The target is a DUF4240 domain-containing protein from Microbacteriaceae, or possibly one domain of it.

Target sequence: MTETEFYALIDTARPSATPDSPSADPDALREVLSRLPDDVVAAFAAEFRRQLVRLNRWSLWDAGYAAAGGMGDDAFHYFRSWLIGKGAEVVDVALTDPELLVPYLDTDELENELLEYVAEEVLDDRGIEDDENGADLEPTDGEPEGVRFDEETSEERHPKLAAWSAEASSGFGLDV

Starting design, a 71-residue minibinder: MEEWTEAEIRDFIEEQTGGGELTSRRYLSAFANFLEELKEEGYSSEQIKEMMFLFLDVAEEIQKERREARQ

This is the structural model for those sequences.
Amino acid sequence: MTETEFYALIDTARPSATPDSPSADPDALREVLSRLPDDVVAAFAAEFRRQLVRLNRWSLWDAGYAAAGGMGDDAFHYFRSWLIGKGAEVVDVALTDPELLVPYLDTDELENELLEYVAEEVLDDRGIEDDENGADLEPTDGEPEGVRFDEETSEERHPKLAAWSAEASSGFGLDV
Amino acid sequence: MEEWTEAEIRDFIEEQTGGGELTSRRYLSAFANFLEELKEEGYSSEQIKEMMFLFLDVAEEIQKERREARQ
């Protein structure tokens, strides 16, 4: 499965295919994948894993940390799934310069955990066992690429993301 | 511009696949190419989603027909 084909399937599971549209809906993705042959669904699952590994970068985690006001291991995993669900353009921004993600942060929610599970669930419903070939696959939560960031200075490195985060948390005037 | 009909989508799939067996590889390639075509033509996001699901239905129908014709 090519990246173009993968993101065509992701985009079909989104309310719209624009970068500012919400992340792909797990229920809509399930509807799409349920209509596909077994080998296509398995290839989608493998490509989703590959995209998660591709996004496993300390620099992206640093940016997510600034945007979310903190980001642990699980939150970073679900943030990467959320980005994949935003489509190829947003993923490319995340890989190029995550400070430029601000226009695409349309909610306080930056996590889409269930999206990752859809293909596996479809295969399980068909009685297809994901075999031990997965043992040769690169782990999605292995050591991130690059250099671990200093959490105390994350907001200084990402002033636009930090500003967005601060505005999102104070948007209802609750600090009056 | 009017939305694509089932007949037009069928013609697109058959052109993309050369009228041969609709293998998983050919299916995915045609699916991705159809999405790019709709984006280039400037349909709304709601229209694109509807036509992409219609594509899935038409492709399934073609696969059933070709499977039955091999008897």

The site spans two helical stretches, roughly T4 to T12 and A28 to V40, and nearby loops. Nonpolar L9, V32, L36 and V40 lie among charged E5, D11, R35 and D39. All structures and binding outcomes here are computational estimates, and none has been measured.

From the binder's helix 2, L28, F31, A32 and L35 rest on the target's first stretch, while S24 hydrogen-bonds to D39 and K39 pairs with D11. From its helix 3, F53 and L56 cover the target's V32, and D57 pairs with R35. Every edit is to the binder, and each mutant is built on and compared with the incumbent, the best design so far.

What does Y27L, in helix 2, do?

Result: The mutant ranks far higher and becomes the incumbent. The tyrosine lay against the target's L36, whereas leucine meets P37. Binder S24 also reaches P37, L35 gains the target's T12, and S45 trades contact with S16 for a hydrogen bond to the P15 backbone, though F31 leaves A8 and T12. The smaller nonpolar side chain may let the binder settle differently.

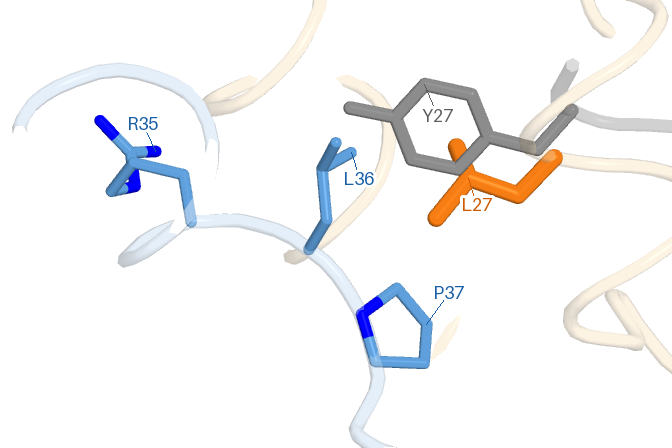
Y27L near target R35, L36 and P37, with the old side chain gray, the new one orange and target residues blue. Dashes in these pictures mark polar contacts in a single prediction; the text follows the consensus of the predictions, so the two can differ.

How does L35I in helix 2 fare with L56M in helix 3?

Result: The pair is predicted to be severely damaging. The leucines touched the target's T12 and R35 respectively, and the mutant has no reliable placement. Both replacements are nonpolar, so shape may matter, but either could be responsible.

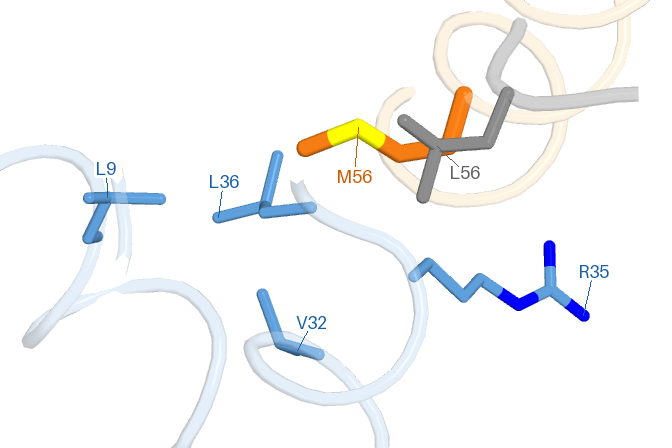
L56M with target L9, V32, R35 and L36.

What follows from K39S in helix 2 and E60L in helix 3?

Result: The calculation strongly disfavors them. Binder K39 formed a salt bridge with the target's D11 and touched A17, while serine makes no lasting contact. E60 paired with the target's R35, which leucine merely leans on. Binder R25 also loses its bridge to E5. Lost charge pairing may contribute, though the edits cannot be judged separately.

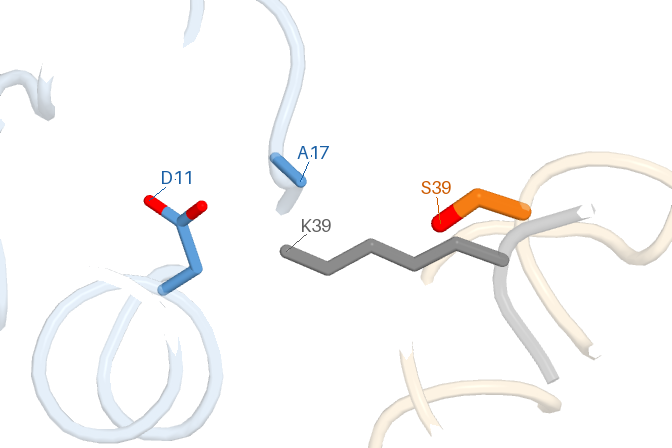
K39S with target D11 and A17.

What happens when helix 3 takes both S45T and D57L?

Result: This mutant is far less likely to bind, by the model, and its position is uncertain. Binder S45 hydrogen-bonded to the target's P15 backbone, and D57 paired with R35. Threonine retains a hydroxyl, but leucine has no charge, making D57L the more natural suspect.

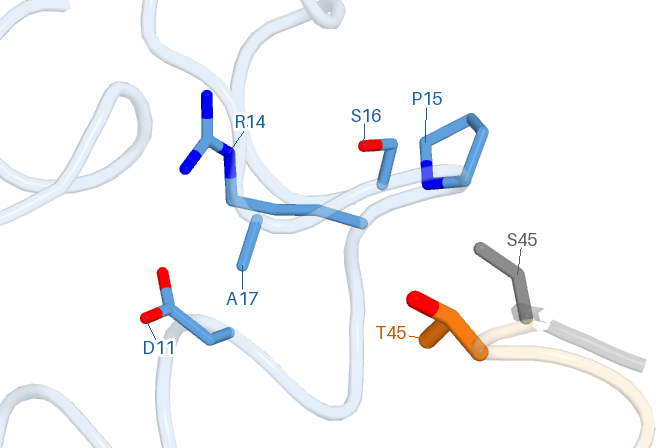
S45T, overlaid on the incumbent's pose, with target D11 and R14 to A17.

How does the start of helix 3 respond to S45F?

Result: The mutant ranks far lower. Phenylalanine lies against the target's R14 and P15 but cannot make serine's hydrogen bond. The binder shifts and its E60 loses the bridge to R35, suggesting that fitting the ring here disturbs distant contacts.

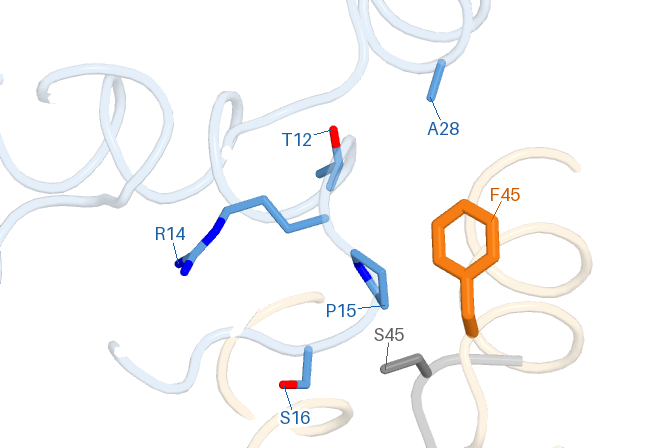
S45F with target T12, R14, P15, S16 and A28.

What is the effect of M52R, in helix 3?

Result: The edit is predicted to be damaging. Arginine keeps methionine's contacts with the target's T12 and V32 and adds a hydrogen bond to the T12 backbone. Placing a charge beside nonpolar V32 may cost more than that bond returns.

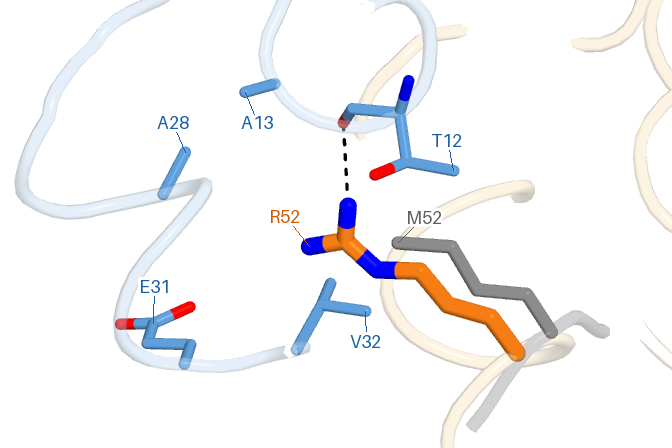
M52R with target T12, A13, A28, E31 and V32.

What does S45T do by itself?

Result: It is predicted to be tolerated, ranking about level, and the incumbent stays. Like serine, threonine touches the target's P15 and hydrogen-bonds to its backbone. This points to D57L as the trouble in the earlier pair.

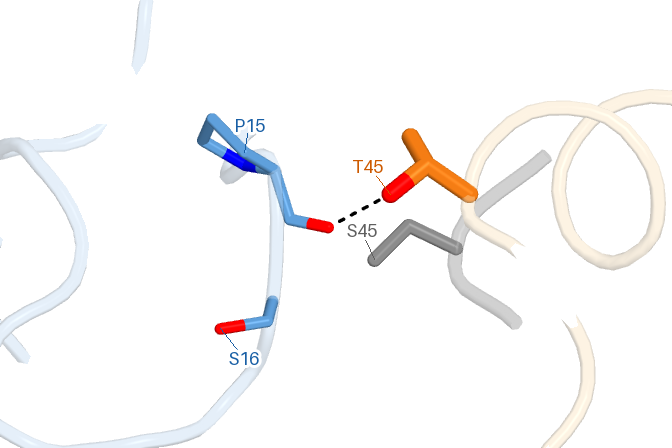
S45T with target P15 and S16.

And what of D57G, further along helix 3?

Result: The model rates binding as far less likely and cannot place the binder confidently. Glycine removes the acid that paired with the target's R35 and may also loosen the helix. Since the mutant with leucine here fell too, the lost salt bridge is the simpler explanation.

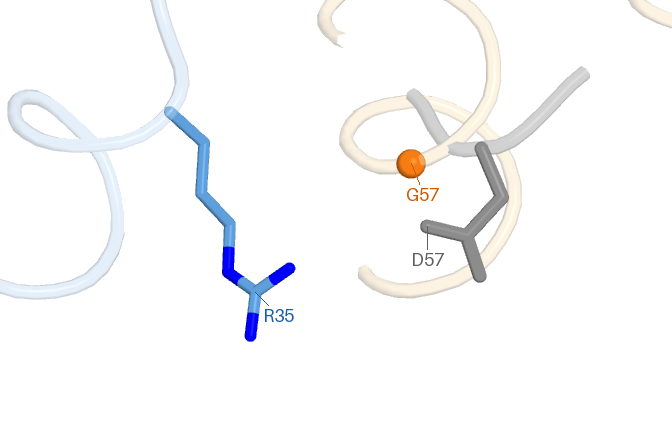
D57G with target R35.

How do L28Q and L35M, both in helix 2, fare?

Result: They are heavily disfavored by the calculation, with no dependable pose. Binder L28 nestled among the target's M1, E5 and V40, and L35 touched T12. A polar amide may suit the largely nonpolar spot at 28 poorly, but methionine's share is unknown.

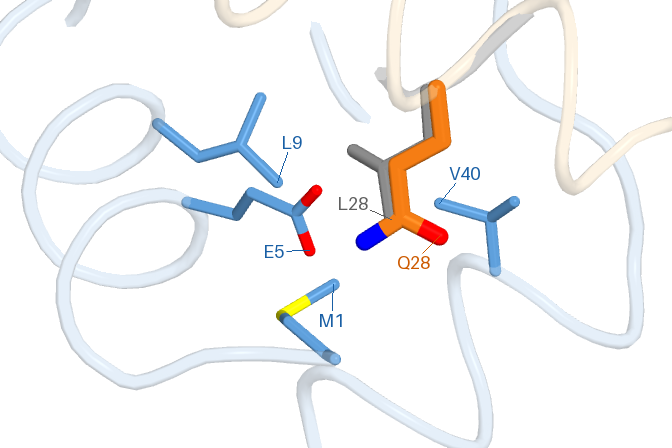
L28Q, overlaid on the incumbent's pose, with target M1, E5, L9 and V40.

What does S45I bring?

Result: A large drop in rank follows, and no trustworthy pose emerges. Isoleucine branches like the tolerated threonine but is larger and lacks a hydroxyl. In this incumbent, the hydrogen bond to the target's P15 backbone therefore seems to matter.

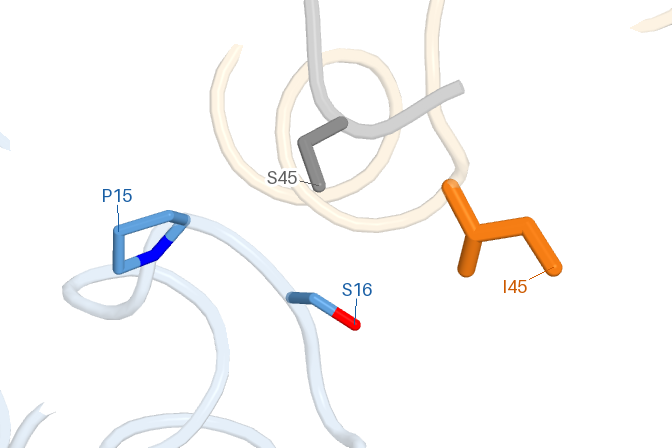
S45I, overlaid on the incumbent's pose, with target P15 and S16.

What if L28A and A32L move bulk one turn along helix 2?

Result: The exchange is predicted to be highly damaging. Alanine gives up leucine's seat among the target's M1, E5 and V40, only grazing D39 and V40. The new L32 keeps E5 and reaches V40. The binder shifts, its F31 and L35 find new partners, and S24 and R25 lose their bonds to D39 and E5. The new packing apparently fails to compensate.

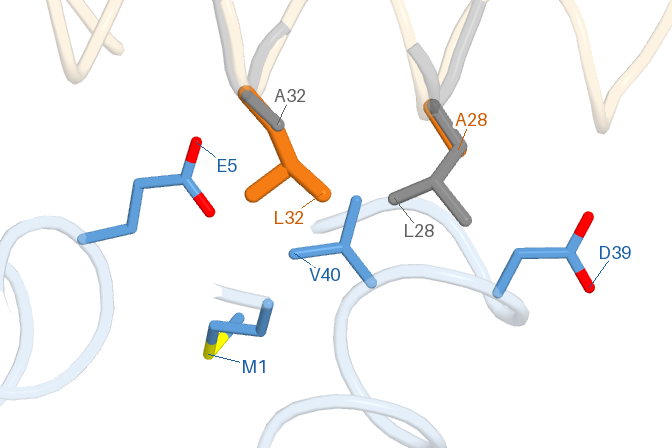
L28A and A32L with target M1, E5, D39 and V40, the old binder overlaid on the new pose.

What comes of R25I in helix 2 with L56Y in helix 3?

Result: The mutant ranks far below the incumbent and has no convincing placement. Isoleucine cannot reproduce binder R25's salt bridge to the target's E5, and tyrosine may crowd the spot where L56 met R35. Either could account for the drop.

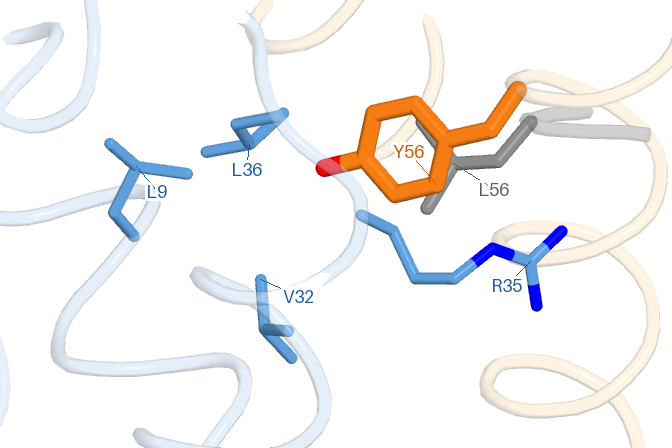
L56Y with target L9, V32, R35 and L36.

How does F31W, in the middle of helix 2, play out?

Result: The calculation strongly disfavors it. Phenylalanine touched the target's L9, V32 and L36, while tryptophan touches A8, L9, T12 and V32. Binder L35 loses T12 and M52 loses V32, so the larger ring may displace its neighbors.

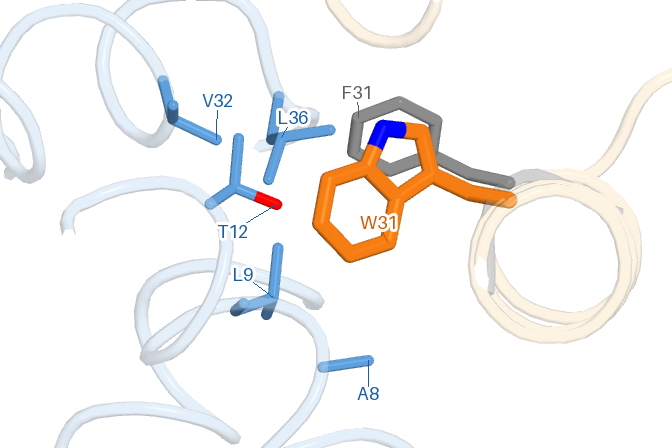
F31W with target A8, L9, T12, V32 and L36.

What is the consequence of E60K, in helix 3?

Result: Binding becomes much less likely, by the model. Glutamate paired with the target's R35, whereas lysine makes no persistent contact. Repulsion between the positive charges is a plausible cause.

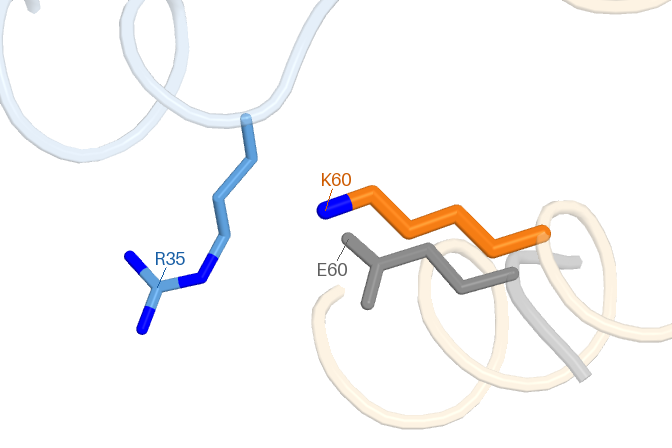
E60K with target R35.

What happens to helix 2 with L28H and F31A?

Result: Together they are predicted to be very damaging, leaving the pose unresolved. Binder L28 covered the target's M1, E5 and V40, and F31 covered L9, V32 and L36. A polar ring and a small methyl group probably cover this surface poorly, though neither edit is isolated.

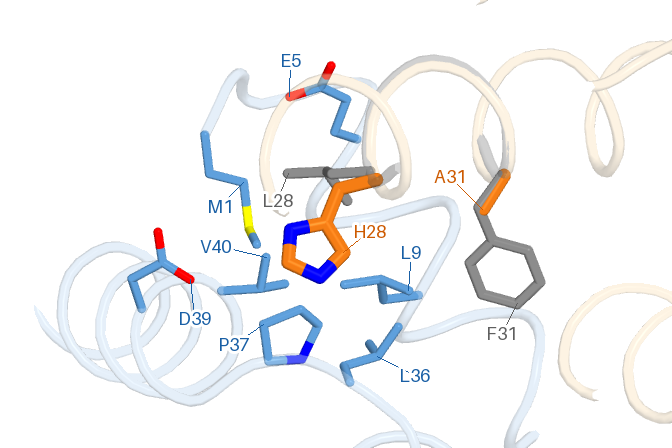
L28H and F31A, overlaid on the incumbent's pose, with target M1, E5, L9, L36, P37, D39 and V40.

Where does L28F leave the design?

Result: It ranks much lower. Phenylalanine keeps leucine's contacts with the target's M1, E5 and V40 and adds L9, but binder A32 loses E5. The ring may prop the helix away, although the contacts hardly explain so large a fall.

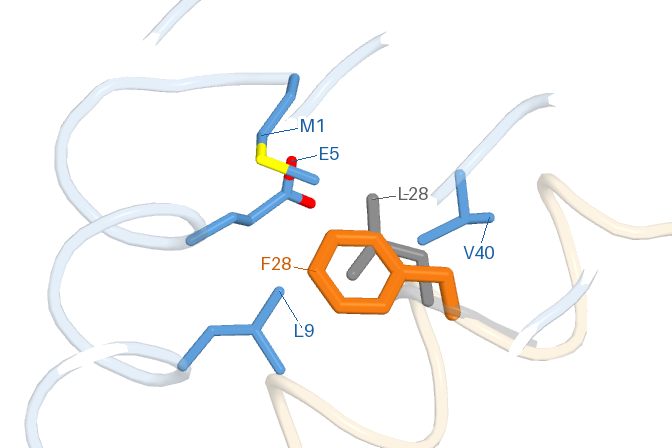
L28F with target M1, E5, L9 and V40.

How does L35K in helix 2 combine with S45F in helix 3?

Result: The pair is predicted to be advantageous, and this mutant becomes the incumbent. Where leucine touched the target's T12, lysine lies along A8 and forms a salt bridge with D11. Phenylalanine replaces serine's bond to P15 with packing against R14, S16 and A17. Binder K49 leaves the target's E31 to touch T12 and hydrogen-bond to the R14 backbone, while F31 regains A8, S24 loses P37 and M52 loses T12.

S45F alone was strongly disfavored, so its effect appears to depend on lysine at 35, and K49's new bond may stand in for serine's. L35K was not tried alone, so the ring could be helping or merely tolerated.

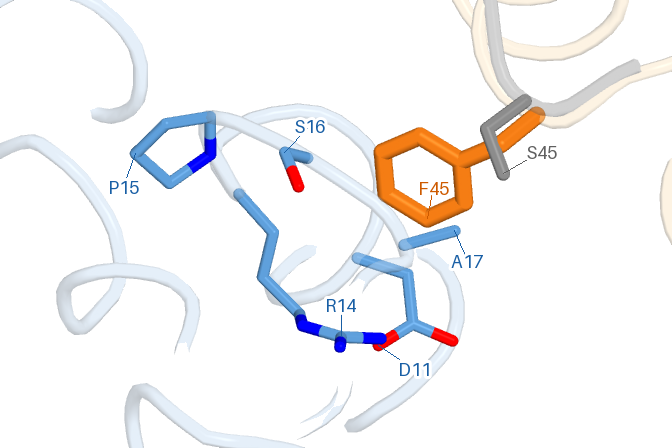
S45F with target D11 and R14 to A17, the old binder overlaid on the new pose.

What does E60Q do in helix 3?

Result: The calculation favors it, and it is carried forward. In the incumbent carrying L35K and S45F, glutamate only brushed the target's R35, so there was no salt bridge to lose. Glutamine rests against that arginine, perhaps fitting more closely without lysine's repulsion.

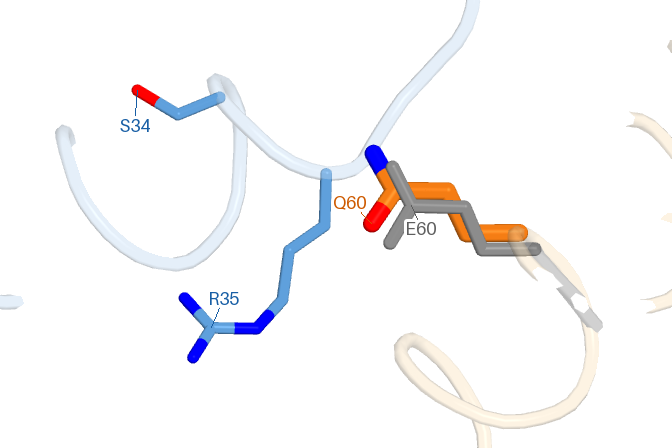
E60Q with target S34 and R35.

The best design overall carries Y27L, L35K, S45F and E60Q. It ranks far above the start, and its interface is predicted with confidence.

Final sequence: MEEWTEAEIRDFIEEQTGGGELTSRRLLSAFANFKEELKEEGYSFEQIKEMMFLFLDVAQEIQKERREARQ

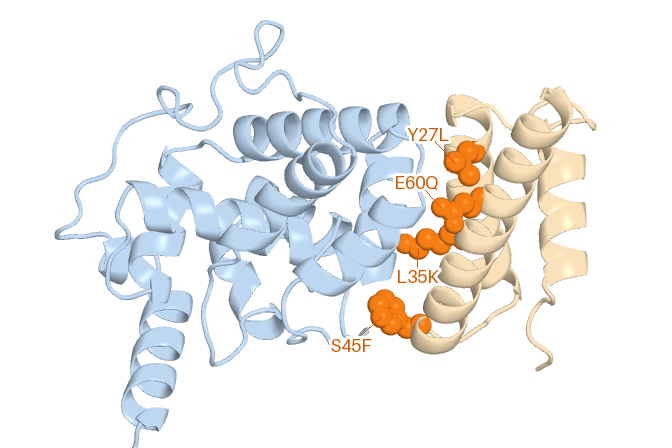
The final complex, with the target pale blue, the binder pale orange and side chains that differ from the start as orange spheres.

For this target, the predictions favor a closely fitted nonpolar center. That means binder leucine at 27 against the target's P37, leucine at 28 against M1, E5 and V40, and phenylalanine at 31 over A8 and L9. Binder F53 and L56 cover V32 and R35, though neither was varied alone. Larger rings at 28 or 31 and arginine at 52 are disfavored, even when they add contacts.

Around that center, the model prefers polar partners. Binder S24 bonds to the target's D39, K35 pairs with D11, and K49 bonds to the backbone of R14 and P15. The target's R35 is best served by aspartate at 57 and glutamine at 60, while removing that aspartate or putting lysine at 60 is strongly disfavored. Position 45 depends on context: with leucine at 35 the predictions favor a small hydroxyl side chain, and they accept phenylalanine only in the designs with lysine at 35.